The target is the DUF2922 domain-containing protein from Anaerosphaera, and the binder is a nanobody; both are numbered sequentially along the chains shown.

Target sequence: MENAKSLELELSDVNEKVLKLSMFDPKDDIAREDIVNFEQAIVSSNVFLGPTGNIKEVSKAYIKEINIKEIL

Starting nanobody: QVKLEESGGGSVQTGGSLRLTCAASGRISSIGYVGWFRQAPGKEREFVSGIQWRGSGTGYADSVKGRFTISRDNAKNTVDLQMNSLKPEDTAIYYCAASQLDYAGGLESLYKYWGQGTQVTVSS

Backbone model:
């Protein structure tokens, strides 16, 4: 049973450059509010730096799901 | 869900070494990044070191660079922190923590799972 699910995030810095993050095994009912809350935590912390500066926003969020069917 | 158990803590003299192990069990598929934090009496908990579960990325606080080495064994589902050249300032409770993100660094709010902690004491 090798189904894999991740929440893929793109974080844009103040110069529009993107840092990519993956969250493994996200909850089933991810909503816009969850992304907004994550964004606020990241932006307010100053722990995450983008490629060219501070992170300003989550510019993309999507679920990636991989299903593997073994034939042999 | 994910359970983290630290081991390897204890007492050692200045200049000595200890190896901490964090053993993960339960829903291992949720783990993306594992970090070690420490809290000395009267101080805020601080990041020590972290490692990606599925990659090669590692991070260290400046205060431990060159003295501490983090490593991972996915066959055993463990993360080790080798601590060399220990100083009295390293005395603290050491916590293993795991995030579902593939990188979490020193931001505690990103770590969903926490161990109970293990005491490290470095005497003069």
């Amino acid at each position: 049973m090798e189904n894999a699910k991740s929440l893929e995030l793109e974080l844009s810095d103040v110069n529009e450059k993107v840092l990519k993050l993956s969250m493994f095994d996200p909850k089933d009912d991810i909503a816009r509010e969850d992304i907004v809350n994550f964004e606020q935590a990241i932006v307010s912390s100053n722990v995450f730096l983008g490629p060219t500066g501070n992170i300003k926003e989550v510019s993309k969020a999507y679920i990636k799901e991989i299903n593997i069917k073994e034939i042999l | 869900q994910v359970k983290l158990e630290e081991s390897g803590g204890g007492s050692v003299q200045t200049g000595g070494s200890l190896r901490l192990t964090c053993a993960a069990s339960g829903r291992i598929s949720s783990i993306g990044y594992v970090g070690w934090f420490r809290q000395a009496p009267g101080k805020e908990r601080e990041f020590v070191s972290g490692i990606q579960w599925r990659g090669s990325g590692t991070g260290y606080a400046d205060s431990v660079k060159g003295r501490f080495t983090i490593s991972r064994d996915n066959a055993k589902n463990t993360v080790d922190l080798q601590m060399n050249s220990l100083k009295p300032e390293d005395t603290a409770i050491y916590y293993c923590a795991a995030s579902q993100l593939d990188y979490a660094g020193g931001l505690e709010s990103l770590y969903k799972y926490w161990g109970q902690g293990t005491q490290v004491t470095v005497s003069s």

Everything reported below, structures and outcomes alike, was computed by modelling the complex and judging its interface; none of it was measured.

The first variant carried two neighboring CDR3 mutations, L101->I and D102->R, and was predicted to bind far more weakly than the starting design, which remained the incumbent. In that design, L101 packed against the target's M23 and F38, while D102 lay over L21, S22 and F24 and hydrogen-bonded to S22 through both its backbone and its side chain. The model could not place the variant reliably, so its new contacts cannot be read. Arginine's length and positive charge may have suited the space beside S22 poorly, but the two mutations were not separated.

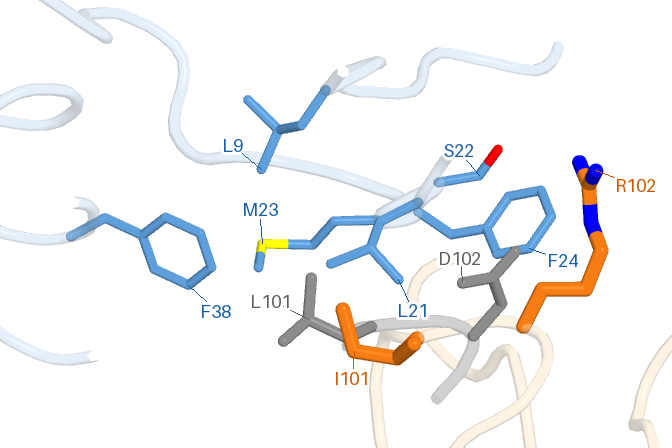
L101->I and D102->R, with the old side chains in gray, the new ones in orange and target residues including L21, S22, M23 and F38 in blue. In every panel, a dashed line is a polar contact in that particular model; only those that persist from model to model count as bonds in the text.

Next came G106->F with L110->Y, also in CDR3. This pair was computed to be unfavorable, and the incumbent stayed. Residue 106 had no steady contact with the target before or after. L110 had rested on F48, and its tyrosine replacement reached both F48 and V47. The added contact does not explain the loss, and either mutation could have caused it.

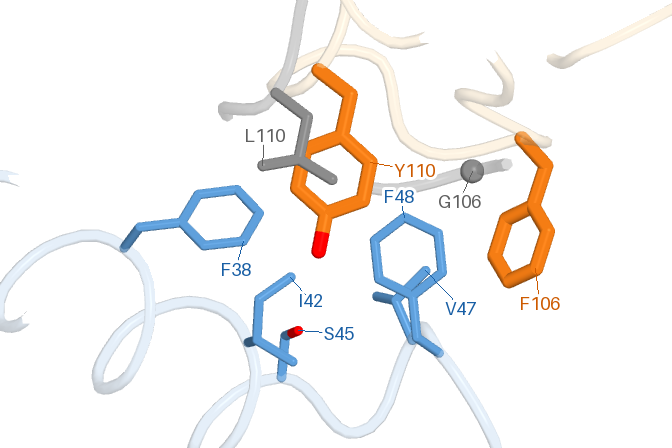
G106->F and L110->Y, drawn with target residues including V47 and F48.

The following variant joined S29->Y in CDR1 to D102->S in CDR3. It came out ahead in the prediction and became the new incumbent. S29 had made only marginal contact with F24 and D25, whereas Y29 lay firmly against D25. At 102, serine kept both the backbone and the side-chain hydrogen bonds to S22's backbone while giving up aspartate's contacts with L21 and F24. A small, uncharged polar group plausibly fits this stretch of strand well, though the gain belongs to the pair.

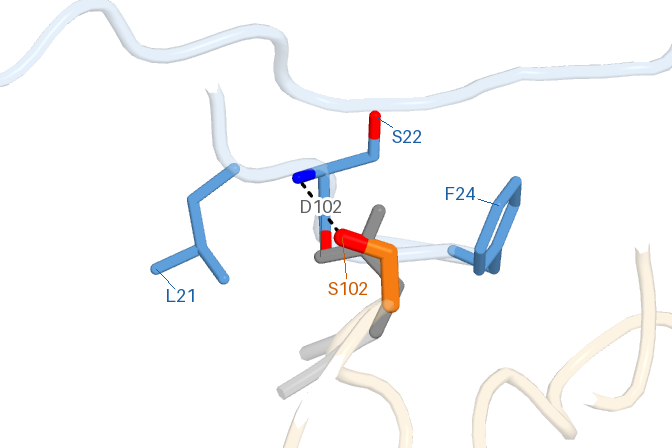
D102->S, beside the target's L21, S22 and F24.

From this design, Y29->S returned position 29 to its original residue, and Y103->M altered CDR3. The variant was predicted to bind about as tightly as the incumbent, which was retained. S29 fell back to a glancing contact with F24 and D25, while M103 settled against L19, L21 and F48, where Y103 had made only slight contact. Greasy contacts gained at 103 may have offset those lost at 29, but the pairing leaves that open.

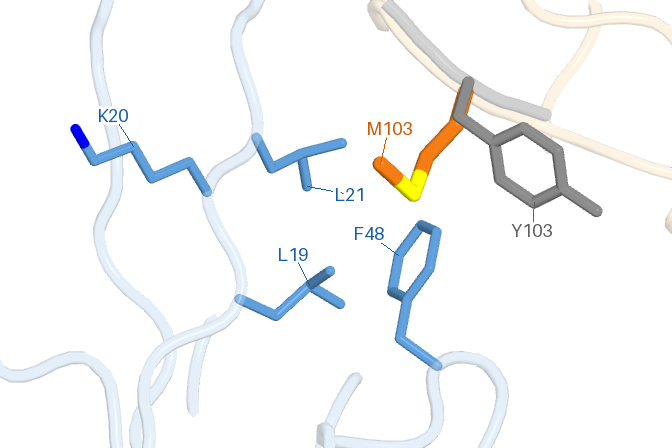
Y103->M, near the target's L19, K20, L21 and F48.

Y103->N was then combined with L107->F. The prediction showed no clear change, so neither mutation was carried forward. N103 touched L21 and F48 as lightly as tyrosine had, and F107 still packed against V47, as L107 did. With so little contact at 103, swapping an aromatic ring for a small polar group plausibly cost little.

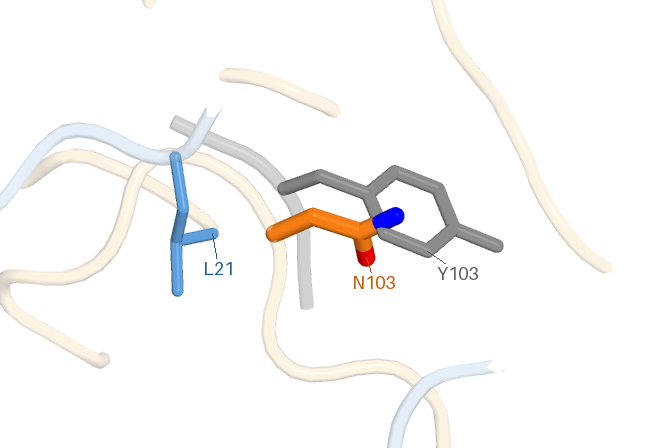
Y103->N, with the target's L21.

I31->R in CDR1 and S102->N in CDR3 made up the next variant, which was predicted to destabilize the complex severely; the incumbent stood. I31 had only brushed F24, while S102 held S22 through its paired hydrogen bonds. No dependable placement emerged for the variant. Asparagine is polar like serine but bulkier, and arginine brings charge close to a phenylalanine; either could have done harm, and the combination cannot say which.

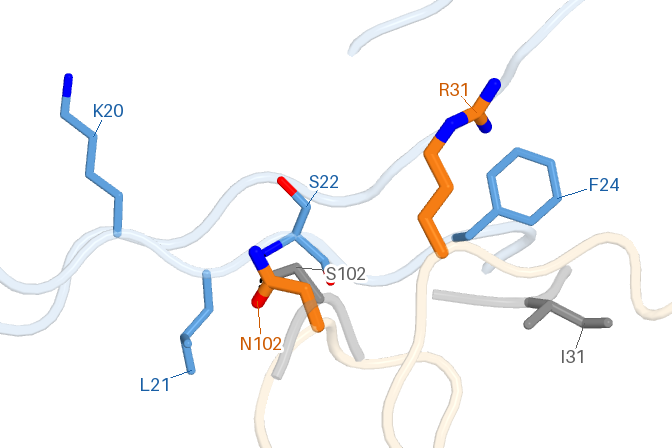
I31->R and S102->N, with target residues including S22 and F24.

G32->L was paired with S102->L. This variant was also computed to be strongly unfavorable, leaving the incumbent in place. G32 sat at the edge of F24, and S102 again supplied the hydrogen bonds to S22. The modelled position of the variant was too uncertain to interpret. Leucine has no side-chain group that can hydrogen-bond, so the S102 side chain's bond to S22 would be lost, a likely contributor alongside the added bulk at 32.

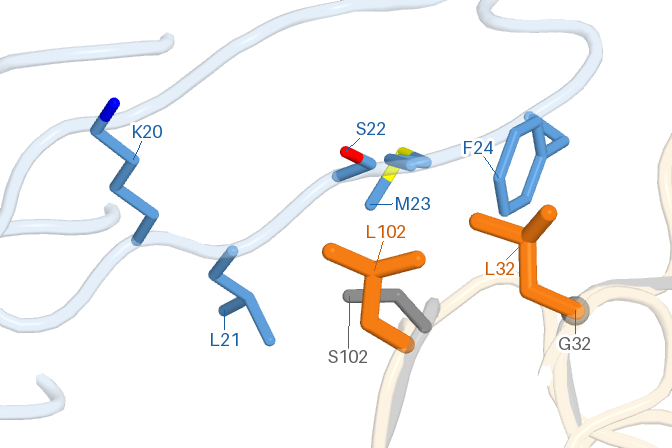
G32->L and S102->L, with the variant laid onto the earlier design's pose near target residues including S22 and F24.

Next, Y29->W exchanged one aromatic residue for another in CDR1, while Y103->A trimmed CDR3. Predicted binding was essentially unchanged, and the incumbent was kept. W29 packed against D25 just as Y29 had, and A103 retained the same faint contact with L21 and F48. A broad aromatic ring at 29 seems to be what matters for touching D25, rather than tyrosine's hydroxyl.

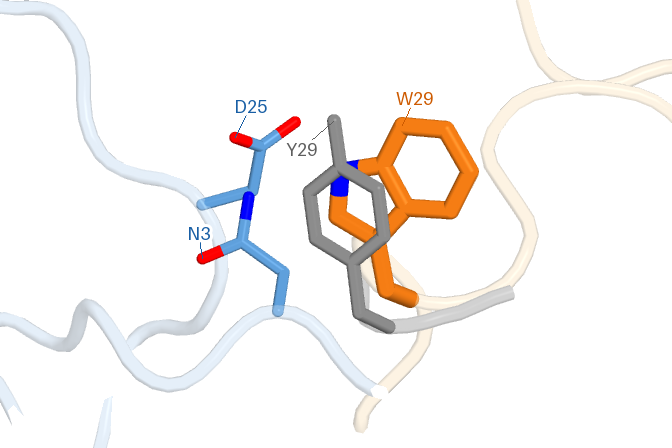
Y29->W, beside the target's N3 and D25.

R54->F in CDR2 accompanied S102->V in CDR3. The variant fell far behind in the prediction, so the incumbent remained. R54 had lain across F24, and S102 had bonded to S22. The model gave no trustworthy arrangement for either replacement. Valine cannot supply serine's side-chain hydrogen bond, which may explain part of the loss; the effect of phenylalanine at 54 cannot be separated from it.

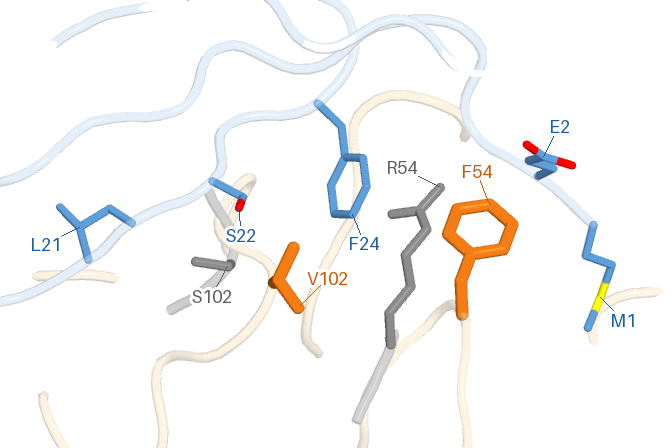
R54->F and S102->V, with target residues including S22 and F24.

S30->G in CDR1 and L101->F in CDR3 followed. Together they were predicted to boost binding, and this variant became the incumbent. G30 gave up serine's hydrogen bond to D25 and kept only light contact with F24 and D25. F101, however, covered L21, M23, F38 and F48, where L101 had reached only the first two, and neighboring Q100 gained contact with M23. The broader aromatic surface probably helped in this greasy patch, although the share due to G30 is unknown.

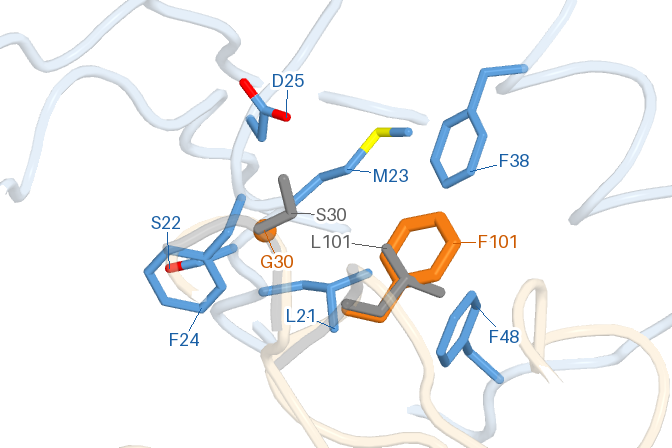
S30->G and L101->F, among target residues including L21, M23, D25, F38 and F48.

On this background, I28->L and G30->V changed CDR1. The pair was predicted to diminish binding greatly and was dropped. Residue 28 had no steady target contact in either form. V30 packed against D25, but Y29 lost its own contact there. A greasy valine makes a poor partner for a charged aspartate, and its bulk may have displaced the tyrosine.

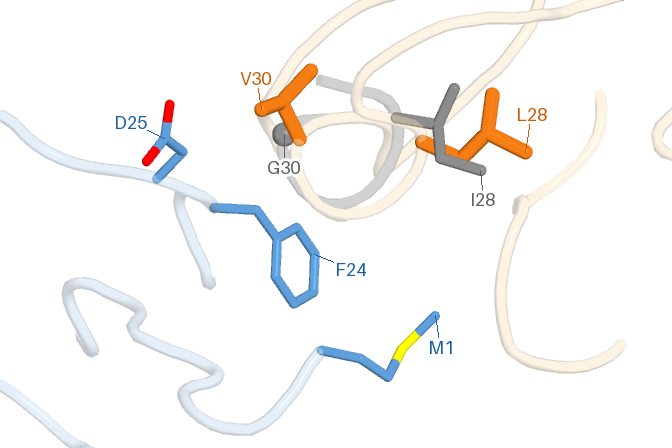
I28->L and G30->V, near the target's M1, F24 and D25.

F101->Y and Y103->L were tested together in CDR3. The variant was predicted to perform on a par with the incumbent, which was not replaced. Y101 still covered L21, M23 and F38 but lost F48, while L103 gained L19 and L21. Tyrosine keeps the aromatic ring, which may be why the patch tolerated it, though the new leucine contacts could also have compensated.

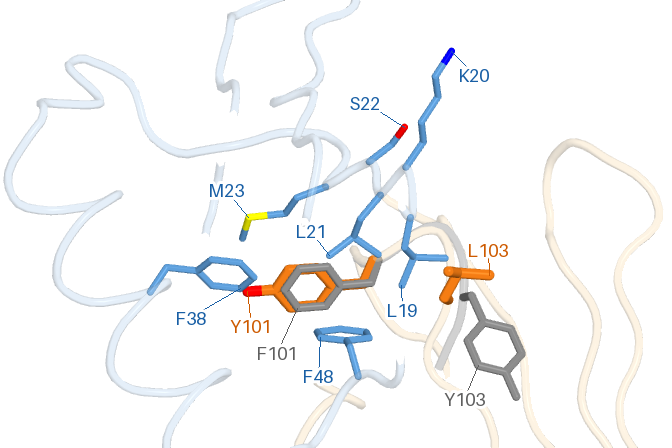
F101->Y and Y103->L, with target residues including L19, L21, M23, F38 and F48.

G30->R was a single mutation, so its effect can be read directly: it was predicted to bind more weakly, and G30 stayed. R30 packed against D25 and formed a salt bridge with it, but R27 lost the salt bridge it had made to the same residue. One aspartate's charge was apparently passed from one arginine to another, with no net gain to pay for the larger side chain.

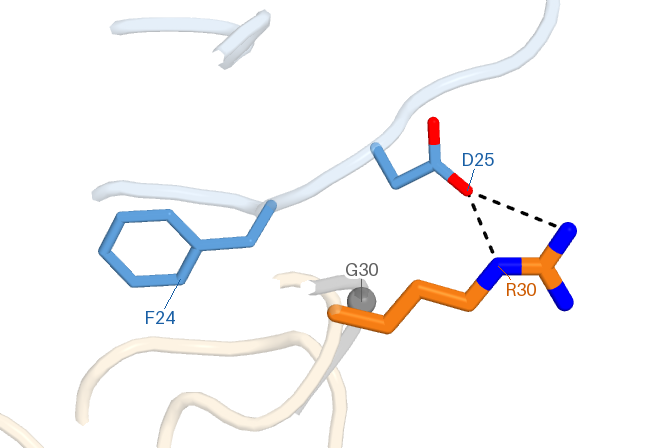
G30->R, beside the target's F24 and D25.

L107->A, also alone, shortened a CDR3 side chain. It was computed to be favorable and became the new incumbent. L107 had packed on V47; A107 only grazed it. Losing a greasy contact would not normally help, so the contacts do not account for the gain. Perhaps the larger side chain was a slightly awkward fit.

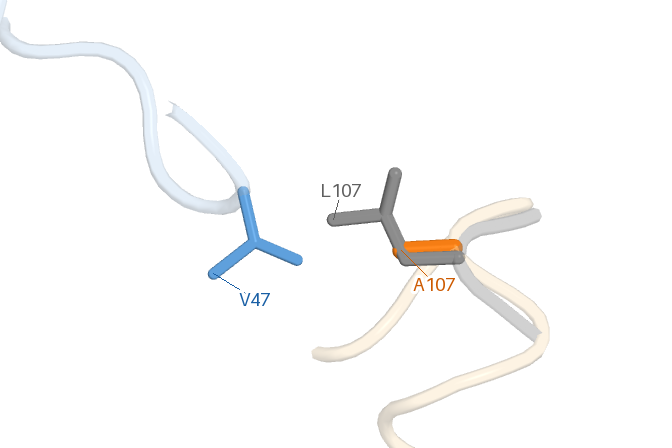
L107->A, next to the target's V47.

E108->Q, another lone mutation, removed a negative charge from CDR3. It was predicted to leave binding about the same, and E108 was retained. Neither residue had a steady contact with the target, which fits the absence of a clear effect.

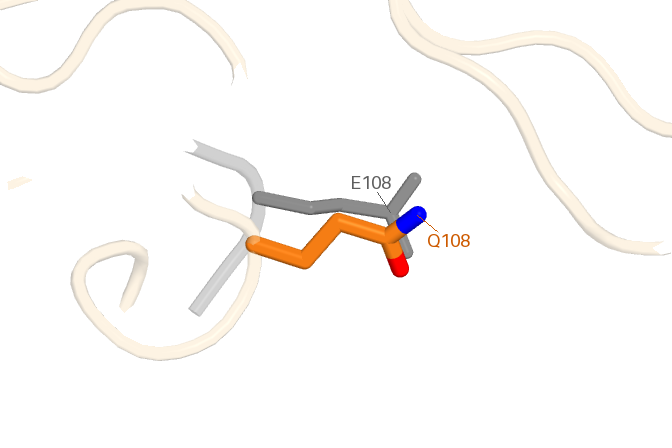
E108->Q, where no target residue is close enough to be drawn.

G32->A added a single methyl group in CDR1. Despite that small change, it was predicted to destabilize the complex strongly, and G32 stayed. A32 packed on F24, which G32 had only skimmed, and R27 gained packing on D25. More contact with a worse outcome means the contacts do not explain the result; even this much extra bulk may be unwelcome here.

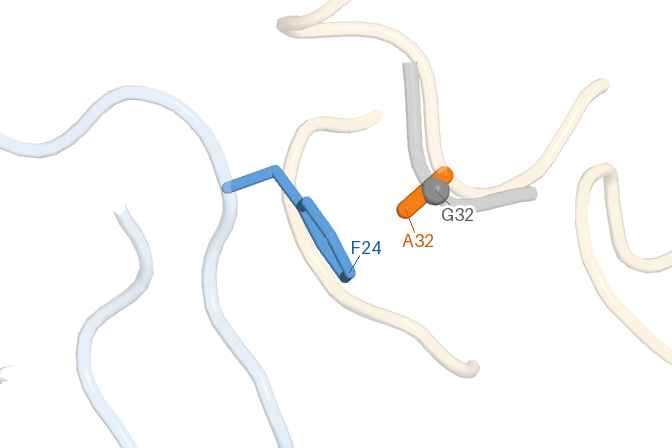
G32->A, beside the target's F24.

G105->Y and G106->N replaced two adjacent CDR3 glycines. The computed outcome was level with the incumbent, which was kept. None of the four residues, old or new, had a steady contact with the target, so a neutral result is unsurprising.

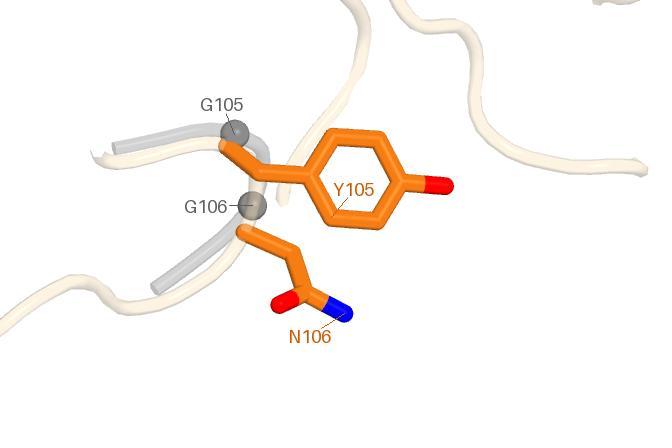
G105->Y and G106->N, where no target residue is close enough to be drawn.

F101->M came with S109->R in CDR3. The variant came out behind in the prediction and was not adopted. M101 held L21 and M23 but lost F38 and F48, and Q100 lost its packing on M23. R109 gained a hydrogen bond to S45, evidently not enough to compensate. Methionine's lack of an aromatic ring is a reasonable explanation, though R109 may have contributed.

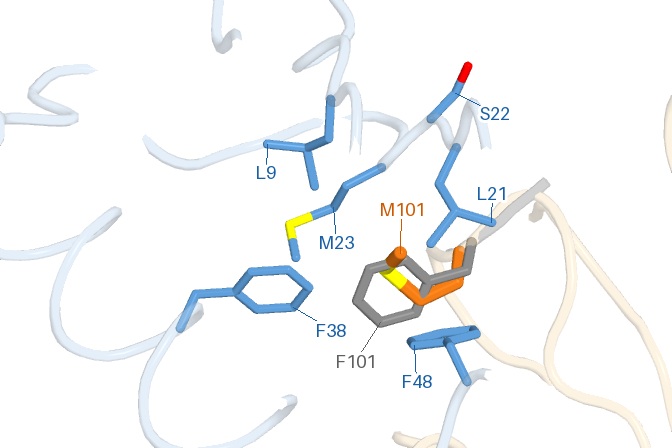
F101->M, among target residues including L21, M23, F38 and F48.

R27->V and G30->H changed CDR1 together. The pair was predicted to bind much more weakly, and the incumbent stood. V27 could not form R27's salt bridge with D25 and had no steady target contact. H30 packed on D25 and hydrogen-bonded to it, but this did not make up for the loss. An uncharged valine gives D25 no opposite charge, a likely part of the problem.

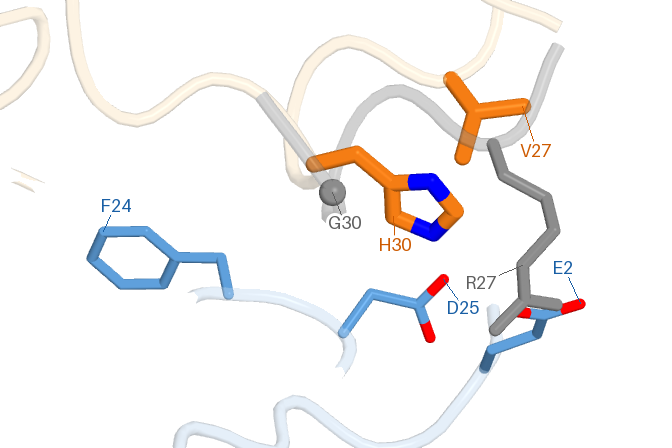
R27->V and G30->H, near the target's E2, F24 and D25.

The best design overall was therefore the incumbent established by L107->A. It combined S29->Y, S30->G, L101->F, D102->S and L107->A, and was predicted to bind far more tightly than the starting nanobody, with moderate confidence in the modelled interface.

Final nanobody: QVKLEESGGGSVQTGGSLRLTCAASGRIYGIGYVGWFRQAPGKEREFVSGIQWRGSGTGYADSVKGRFTISRDNAKNTVDLQMNSLKPEDTAIYYCAASQFSYAGGAESLYKYWGQGTQVTVSS

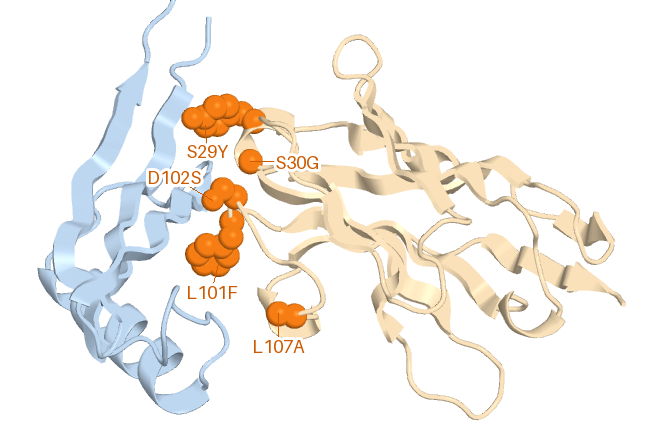
The whole final complex, with the target in pale blue, the nanobody in pale orange and the side chains that differ from the start as orange spheres.

The predictions favor a nanobody that runs CDR3 along the target's L21–F24 strand. Q100 and S102 hold that strand by hydrogen bonds, and position 102 favors a small polar serine: arginine, asparagine, leucine and valine all accompanied large losses, though always with a second mutation. Position 101 favors an aromatic side chain across L21, M23, F38 and F48; phenylalanine arrived with a gain, tyrosine was tolerated, and methionine came with a loss.

At the D25 end, a positive charge at R27 is worth keeping, and one arginine appears to be enough. G30 and G32 are best left as glycine: arginine at 30 and alanine at 32 each hurt on their own. An aromatic residue at 29 adds contact, but its benefit is unproven, since serine there, together with Y103->M, fared about equally. R54 on F24 and L110 on V47 and F48 are sensible to retain, although their replacements were tested only in pairs.

Position 107 favors small alanine over leucine. Position 103 is permissive, and E108 and G105 seem to offer little leverage. The main things to avoid are bulk at the CDR1 glycines, loss of the hydrogen bonds to S22, and trusting a new contact to mean better predicted binding.